Client: The target is a DUF4176 domain-containing protein from Eubacteriales: MEKVEFLPLGSIVVINGGVKKYMIIARGLNVNLGNKQVFFDYGACRYPEGMEGDQVMYFQHEDIAKIIFNGFNDEDNEMMIKNINNQLSVTKLERANVKELKAEMEVSNG

The starting nanobody, numbered sequentially, is: DVQLVESGGGLVQPGGSLRLSCAASGFTFESYSMGWFRQAPGKEREFIGAINPDTGTTYYADSEQGRFTISRDNSKNTLYLQMNSLRPEDTAVYYCAKARILIGGVFYPEDLGYWGQGTLVTVSS

Backbone model:
């Protein structure tokens, strides 16, 4: 898997196809979707609402249309990014294809 | 805190129409993807459709064939399902739901966060 230039936690972005802001609250995620485990670069909540309940939006770095704000970056953040990218270099999980998943969900019979 | 209350169900004849309402509280209603589901007796829960808060667009499961319309009124914190050309196989308990998982902004229908107690729709000749 290619290395990702992960944004810091707390970064605020707009996703392709949308205009609303999301705040990154998680990175490097193994997510269970039905009977399949897939990898996402990011999990985010709505900004400025934060976590109102339990909704998380998952996406990949290439799904970001605009970076509104880069979050706090320090040595701990840089080390965490390095650790996530080391895991990506050895994982057998595939990165979720968001475009394909969106198409499948929009035509699914439920 | 999050509460969803469905209403508007009832008995209707085949070919009839019905409008369901979902009153929402405990969150910033206009900011979240919402959807409708139904469950017929002895069957698994079935996705009907959802509305995307970012674009205001709606999408539906193919099985509905253009008979149902989802809308919302942000001033009343209410989600609607307009059902037309009803058939006996539409008999089910209907639920609204607040998404737990979005993938690229799209409601993931197989993992729900919050949902209501449902409202029964019976279509009988």
């Amino acid at each position: 898997m290619e290395k990702v230039e992960f944004l810091p936690l707390g970064s605020i972005v707009v996703i392709n196809g949308g205009v609303k802001k999301y705040m990154i609250i998680a990175r490097g995620l193994n997510v269970n979707l039905g009977n399949k485990q897939v990898f996402f670069d990011y999990g985010a909540c709505r900004y400025p609402e934060g976590m109102e309940g339990d909704q998380v939006m998952y996406f990949q770095h290439e799904d970001i249309a605009k970076i509104i704000f880069n979050g706090f970056n320090d040595e701990d953040n840089e080390m965490m990014i390095k650790n996530i990218n080391n895991q990506l270099s050895v994982t057998k999980l595939e990165r979720a294809n968001v475009k394909e998943l969106k198409a499948e969900m929009e035509v699914s019979n439920g | 805190d999050v509460q969803l209350v469905e209403s508007g169900g009832g008995l209707v004849q085949p070919g009839g129409s019905l409008r369901l309402s979902c009153a929402a509280s405990g969150f910033t209603f206009e900011s979240y993807s919402m959807g409708w589901f139904r469950q017929a007796p002895g069957k698994e829960r079935e996705f009907i459709g959802a509305i995307n808060p970012d674009t205001g667009t709606t999408y539906y499961a193919d099985s509905e064939q253009g008979r149902f319309t989802i809308s919302r009124d942000n001033s009343k914190n209410t989600l609607y399902l307009q059902m037309n050309s009803l058939r006996p196989e539409d008999t089910a308990v209907y639920y609204c739901a607040k998404a737990r998982i979005l993938i690229g902004g799209v409601f993931y229908p197989e993992d729900l966060g919050y949902w209501g107690q449902g409202t029964l729709v019976t279509v009988s000749s």

Consultant: The structures and binding outcomes discussed here are computed predictions, not measurements.

Client: The backbone of binder Gly104, in CDR3, hydrogen-bonds to target Tyr58 and Lys102. What's the likely effect of p.Gly104Leu?

Consultant: Likely a loss in binding against the starting design, which stays our reference. The variant has no reliable placement on the target. Leucine may need room that this close backbone approach doesn't allow.

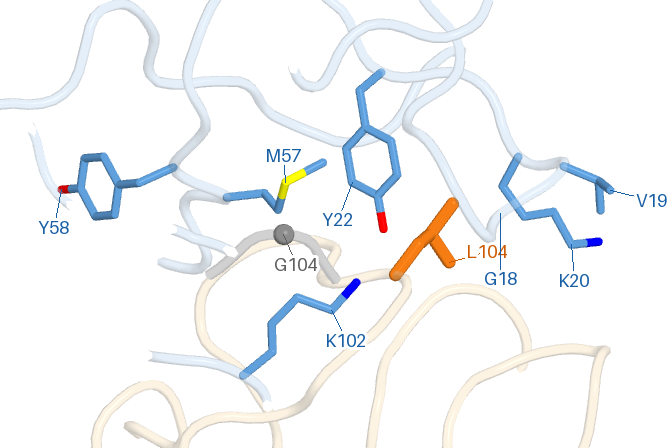
Mutation p.Gly104Leu laid onto the reference pose near target Tyr58 and Lys102, with the old residue gray, the new one orange and target residues blue. Here and below, any dashes link polar atoms that lie close in one sampled model; only those that persist from model to model count as bonds in the text.

Client: Binder Gly105 only grazes target Met57. What does p.Gly105Ser do to affinity?

Consultant: Reduces it, the prediction says, and leaves the pose uncertain. Since glycine makes so little contact, its value may lie in the loop shapes it permits.

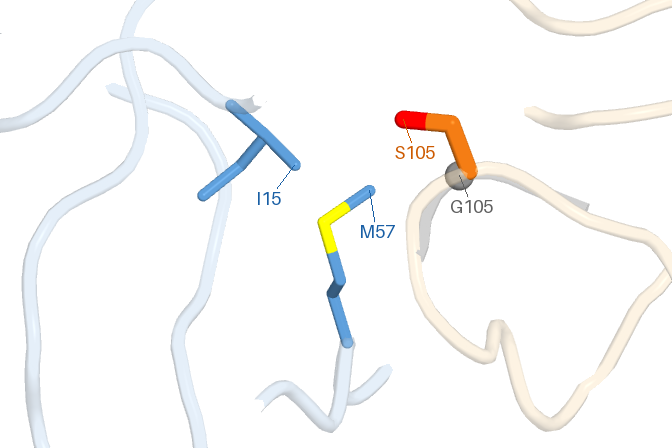
Mutation p.Gly105Ser with target Ile15 and Met57.

Client: In CDR3, Val106 rests against target Lys102, Met105 and Glu106. Is p.Val106Glu bad news for binding?

Consultant: Yes, it's predicted to be bad news, and no dependable pose emerges. Glutamate could pair with the lysine, but lost nonpolar contact and repulsion from target Glu106 may outweigh that.

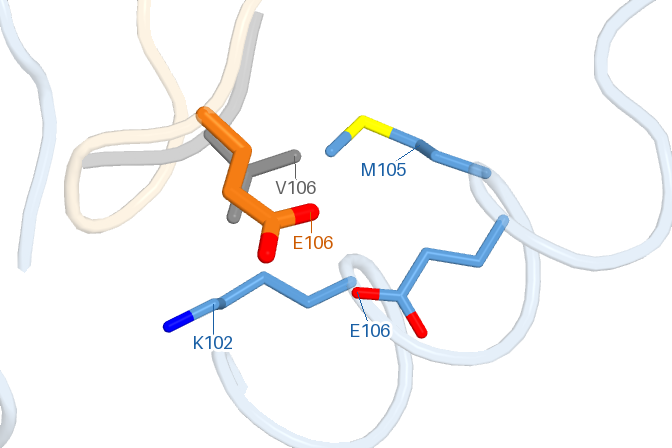
Mutation p.Val106Glu with target Lys102, Met105 and Glu106.

Client: In CDR1, Ser31 hydrogen-bonds to target Glu49 and, through its backbone, to Arg46. How would you describe the impact of p.Ser31Glu?

Consultant: Negative, most likely. The new contacts are uncertain, but replacing a hydroxyl with an acid beside target Glu49 plausibly causes repulsion.

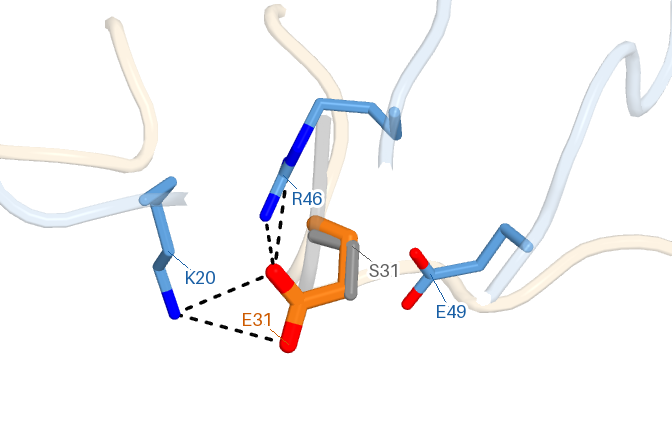
Mutation p.Ser31Glu with target Lys20, Arg46 and Glu49.

Client: In CDR3, Leu102 lies against target Gln55 and Met57 and pairs backbone to backbone with Val56 and Tyr58. What's the likely effect of p.Leu102Trp?

Consultant: Likely a large loss in binding, with no trustworthy pose. The bulky indole may keep the two backbones from pairing.

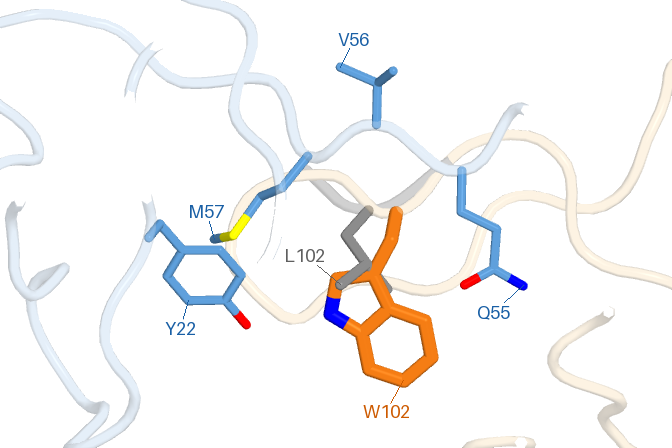
Mutation p.Leu102Trp with target Gln55, Val56 and Met57.

Client: Binder Asp54, in CDR2, touches target Gly18 and Lys20. What does p.Asp54Phe do to affinity?

Consultant: It sharply reduces predicted affinity, and the binder's placement becomes unclear. A small acid probably suits the lysine's surroundings better than a large nonpolar ring.

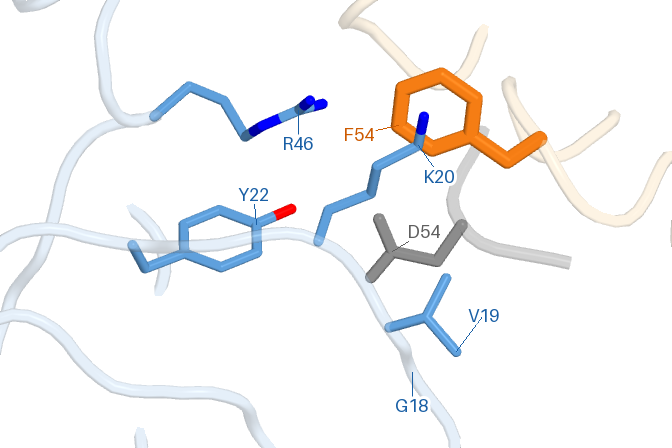
Mutation p.Asp54Phe laid onto the reference pose near target Gly18, Val19 and Lys20.

Client: Back at binder Gly105, with its faint contact to target Met57, is p.Gly105Met bad news?

Consultant: Yes, very bad news for modelled binding. Two methionines can pack well together, but no credible pose supports that here. The loop may not accommodate a long side chain.

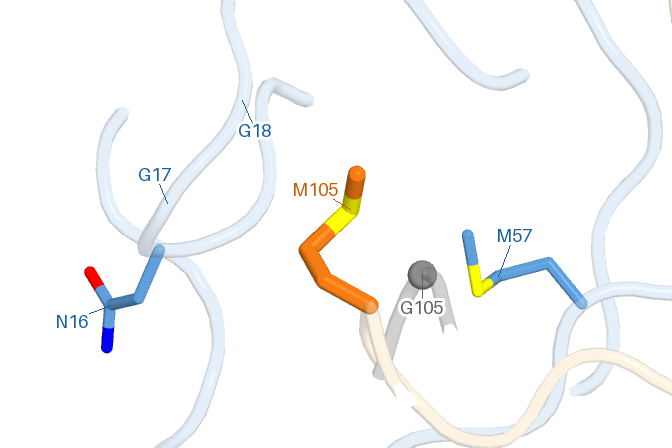
Mutation p.Gly105Met with target Asn16, Gly17, Gly18 and Met57.

Client: In CDR3, Ile103 sits among target Leu33, Phe40, Val98, Leu101 and Met105. How would you describe the impact of p.Ile103Leu?

Consultant: Strongly negative, most likely, with no settled pose. Leucine is the same size but branches differently, which suggests that this hydrophobic pocket selects for shape. Isoleucine may also favor the extended backbone here.

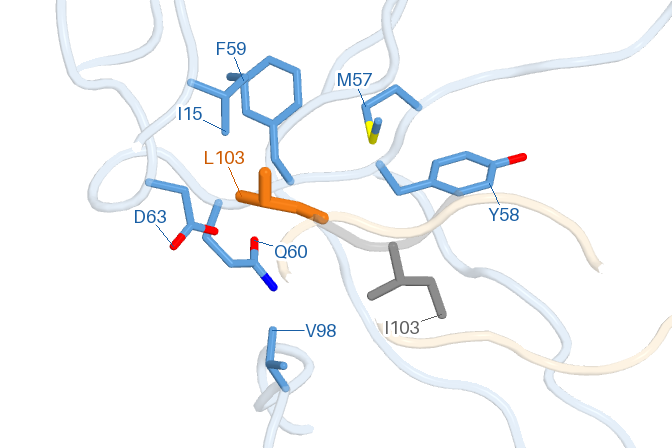
Mutation p.Ile103Leu with target Met57, Tyr58, Phe59 and Val98.

Client: What's the likely effect of p.Gly105Trp, again at the binder glycine that brushes target Met57?

Consultant: Likely a large loss, and the contacts can't be read reliably. Serine, methionine and tryptophan all fall behind, the larger two further, suggesting tight space or a bend that needs glycine.

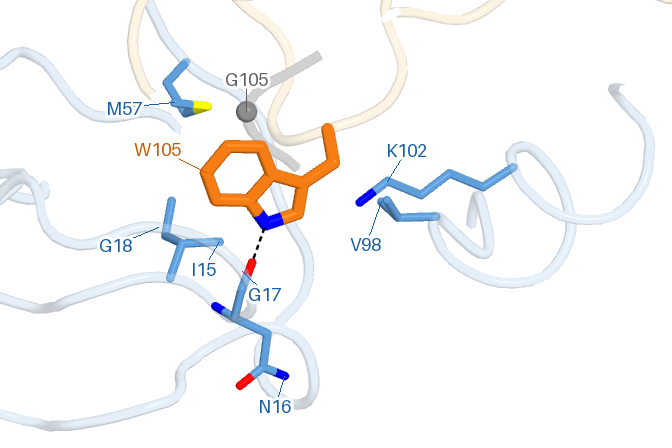
Mutation p.Gly105Trp with target Ile15, Met57 and Lys102.

Client: Binder Ser31 still bonds to target Arg46 and Glu49 in the reference. What does p.Ser31Asp do to affinity?

Consultant: It's expected to reduce it. The pose is again doubtful. Both acids lose to serine, pointing to charge near target Glu49 more than length.

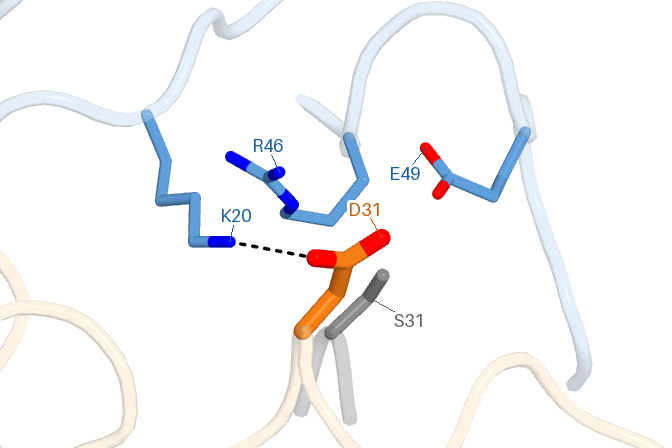
Mutation p.Ser31Asp with target Lys20, Arg46 and Glu49.

Client: In CDR2, Pro53 hardly reaches target Lys20 and Arg46. Is p.Pro53Asp bad news for binding?

Consultant: No, it's predicted to be good news, and this variant becomes the reference. Binder Asp53 forms a salt bridge with target Arg46 and a hydrogen bond to Tyr22, which probably explain the gain.

Elsewhere, binder Tyr32 shifts its packing from target Glu52 to Gly53, bonding to that backbone. Binder Ser33 replaces Ala99 in making a backbone bond to target Gln55, and binder Lys98 loses its bond to the backbone of target Glu52.

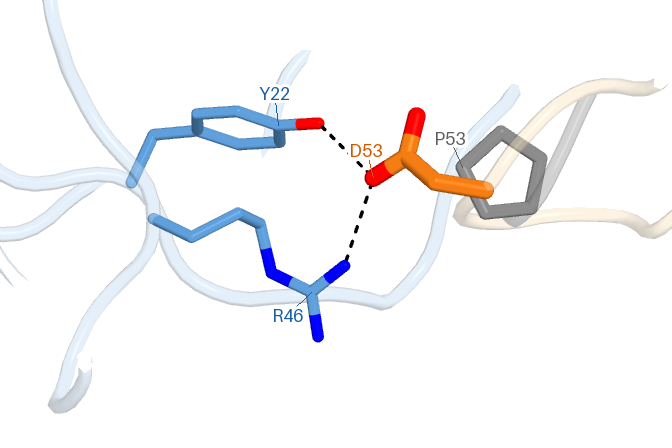
Mutation p.Pro53Asp with target Tyr22 and Arg46.

Client: In CDR1, Tyr32 now bonds to target Gly53 and leans on it and Gln55. How would you describe the impact of p.Tyr32Ser?

Consultant: Positive, most likely, so it joins the reference. Serine only skims target Gln55, but binder Asp53 adds a backbone bond to target Arg46, and binder Lys98 regains its bond to target Glu52. Removing the ring may let neighboring loops settle better.

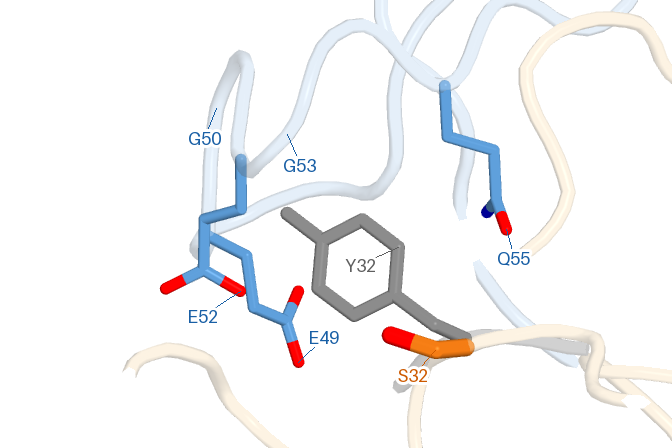
Mutation p.Tyr32Ser with target Glu52, Gly53 and Gln55.

Client: Binder Asp53 has its salt bridge and backbone bond to target Arg46, plus its bond to Tyr22. What's the likely effect of p.Asp53Phe?

Consultant: Likely a large loss, so aspartate stays. The ring contacts both target residues without those polar links, and binder Ser33 and Lys98 lose their bonds too. Binder Asp54 picks up a bond to target Tyr22, apparently too little to replace the charge pair.

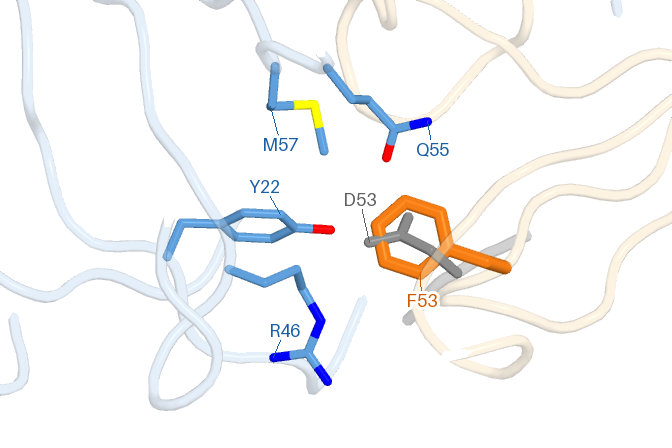
Mutation p.Asp53Phe with target Tyr22, Arg46, Gln55 and Met57.

Client: At the end of CDR3, Tyr114 rests on target Gly53. What does p.Tyr114Arg do to affinity?

Consultant: It raises predicted affinity and is carried into the reference. The arginine makes no lasting target contact. Binder Tyr59 gains contact with target Glu106, while binder Lys98 loses its bond to target Glu52. These contacts don't clearly explain the gain.

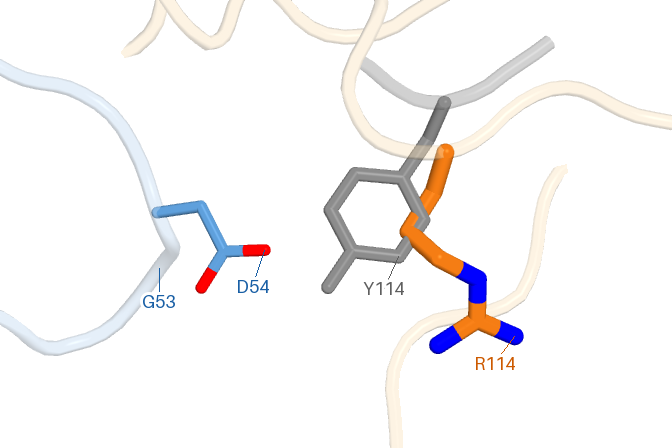
Mutation p.Tyr114Arg with target Gly53 and Asp54.

Client: In CDR3, Ile101 lies against target Tyr58. Is p.Ile101Phe bad news for binding?

Consultant: Yes, the prediction is bad news, so isoleucine stays. Phenylalanine still meets target Tyr58, and binder Asp53 gains a bond to target Gln55. However, binder Ile103 loses contact with that tyrosine, and binder Tyr108 loses its bond to the backbone of target Gly34. The ring may nudge the loop out of place.

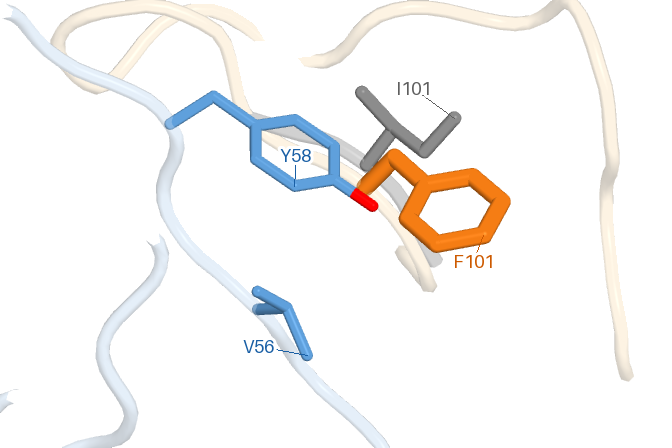
Mutation p.Ile101Phe with target Val56 and Tyr58.

Client: With Arg114 in the binder, Asp53 keeps the same links to target Tyr22 and Arg46. How would you describe the impact of p.Asp53Phe now?

Consultant: Strongly negative, most likely. The ring touches target Lys20, Tyr22 and Arg46, but the aspartate's bonds are gone. Binder Ser31 and Ser33 lose backbone bonds to target Gln55, although binder Lys98 and Ala99 recover their earlier bonds. In both backgrounds, packing seems a poor substitute for the salt bridge.

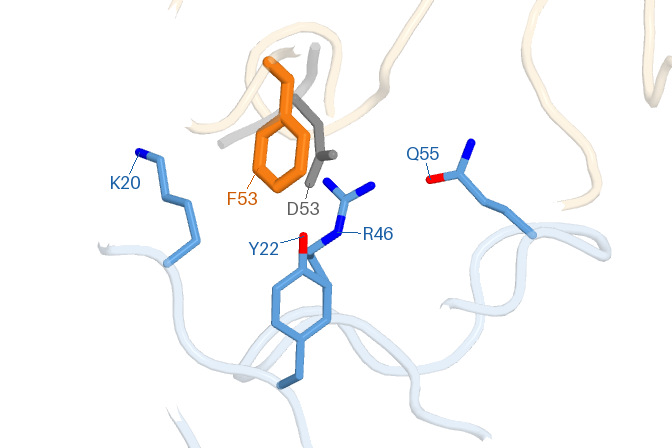
Mutation p.Asp53Phe with target Lys20, Tyr22, Arg46 and Gln55.

Client: Which design is best overall?

Consultant: The one carrying p.Pro53Asp, p.Tyr32Ser and p.Tyr114Arg. Its predicted binding is far better than the starting design's, with moderate confidence in the interface. Its sequence is: DVQLVESGGGLVQPGGSLRLSCAASGFTFESSSMGWFRQAPGKEREFIGAINDDTGTTYYADSEQGRFTISRDNSKNTLYLQMNSLRPEDTAVYYCAKARILIGGVFYPEDLGRWGQGTLVTVSS

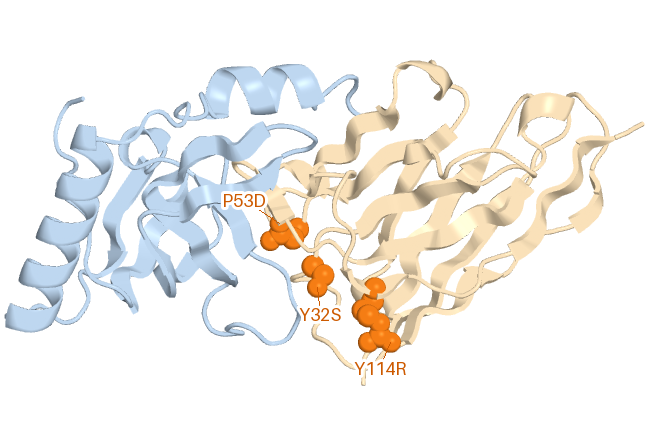
The final complex, with the target pale blue, the binder pale orange and the side chains of binder Ser32, Asp53 and Arg114 as orange spheres.

Client: What does this target want from a binder?

Consultant: The predictions favor a CDR3 whose Arg100, Leu102 and Gly104 pair with the target backbone at Val56 and Tyr58. Binder Ile103 fills the hydrophobic pocket, while binder Val106 and Tyr108 cover target Met105.

On the polar side, they favor an acid at binder position 53 facing target Arg46 and Tyr22, aspartate at binder position 54 beside target Lys20, and small, neutral serines at binder positions 31 and 32. Arginine at binder position 114 is preferred to tyrosine for unclear reasons.

Within the binder, they argue against replacing Gly104 or Gly105, putting acids at 31 or 106, or adding aromatic bulk at 53, 54, 101 or 102. At 103, even leucine is disfavored.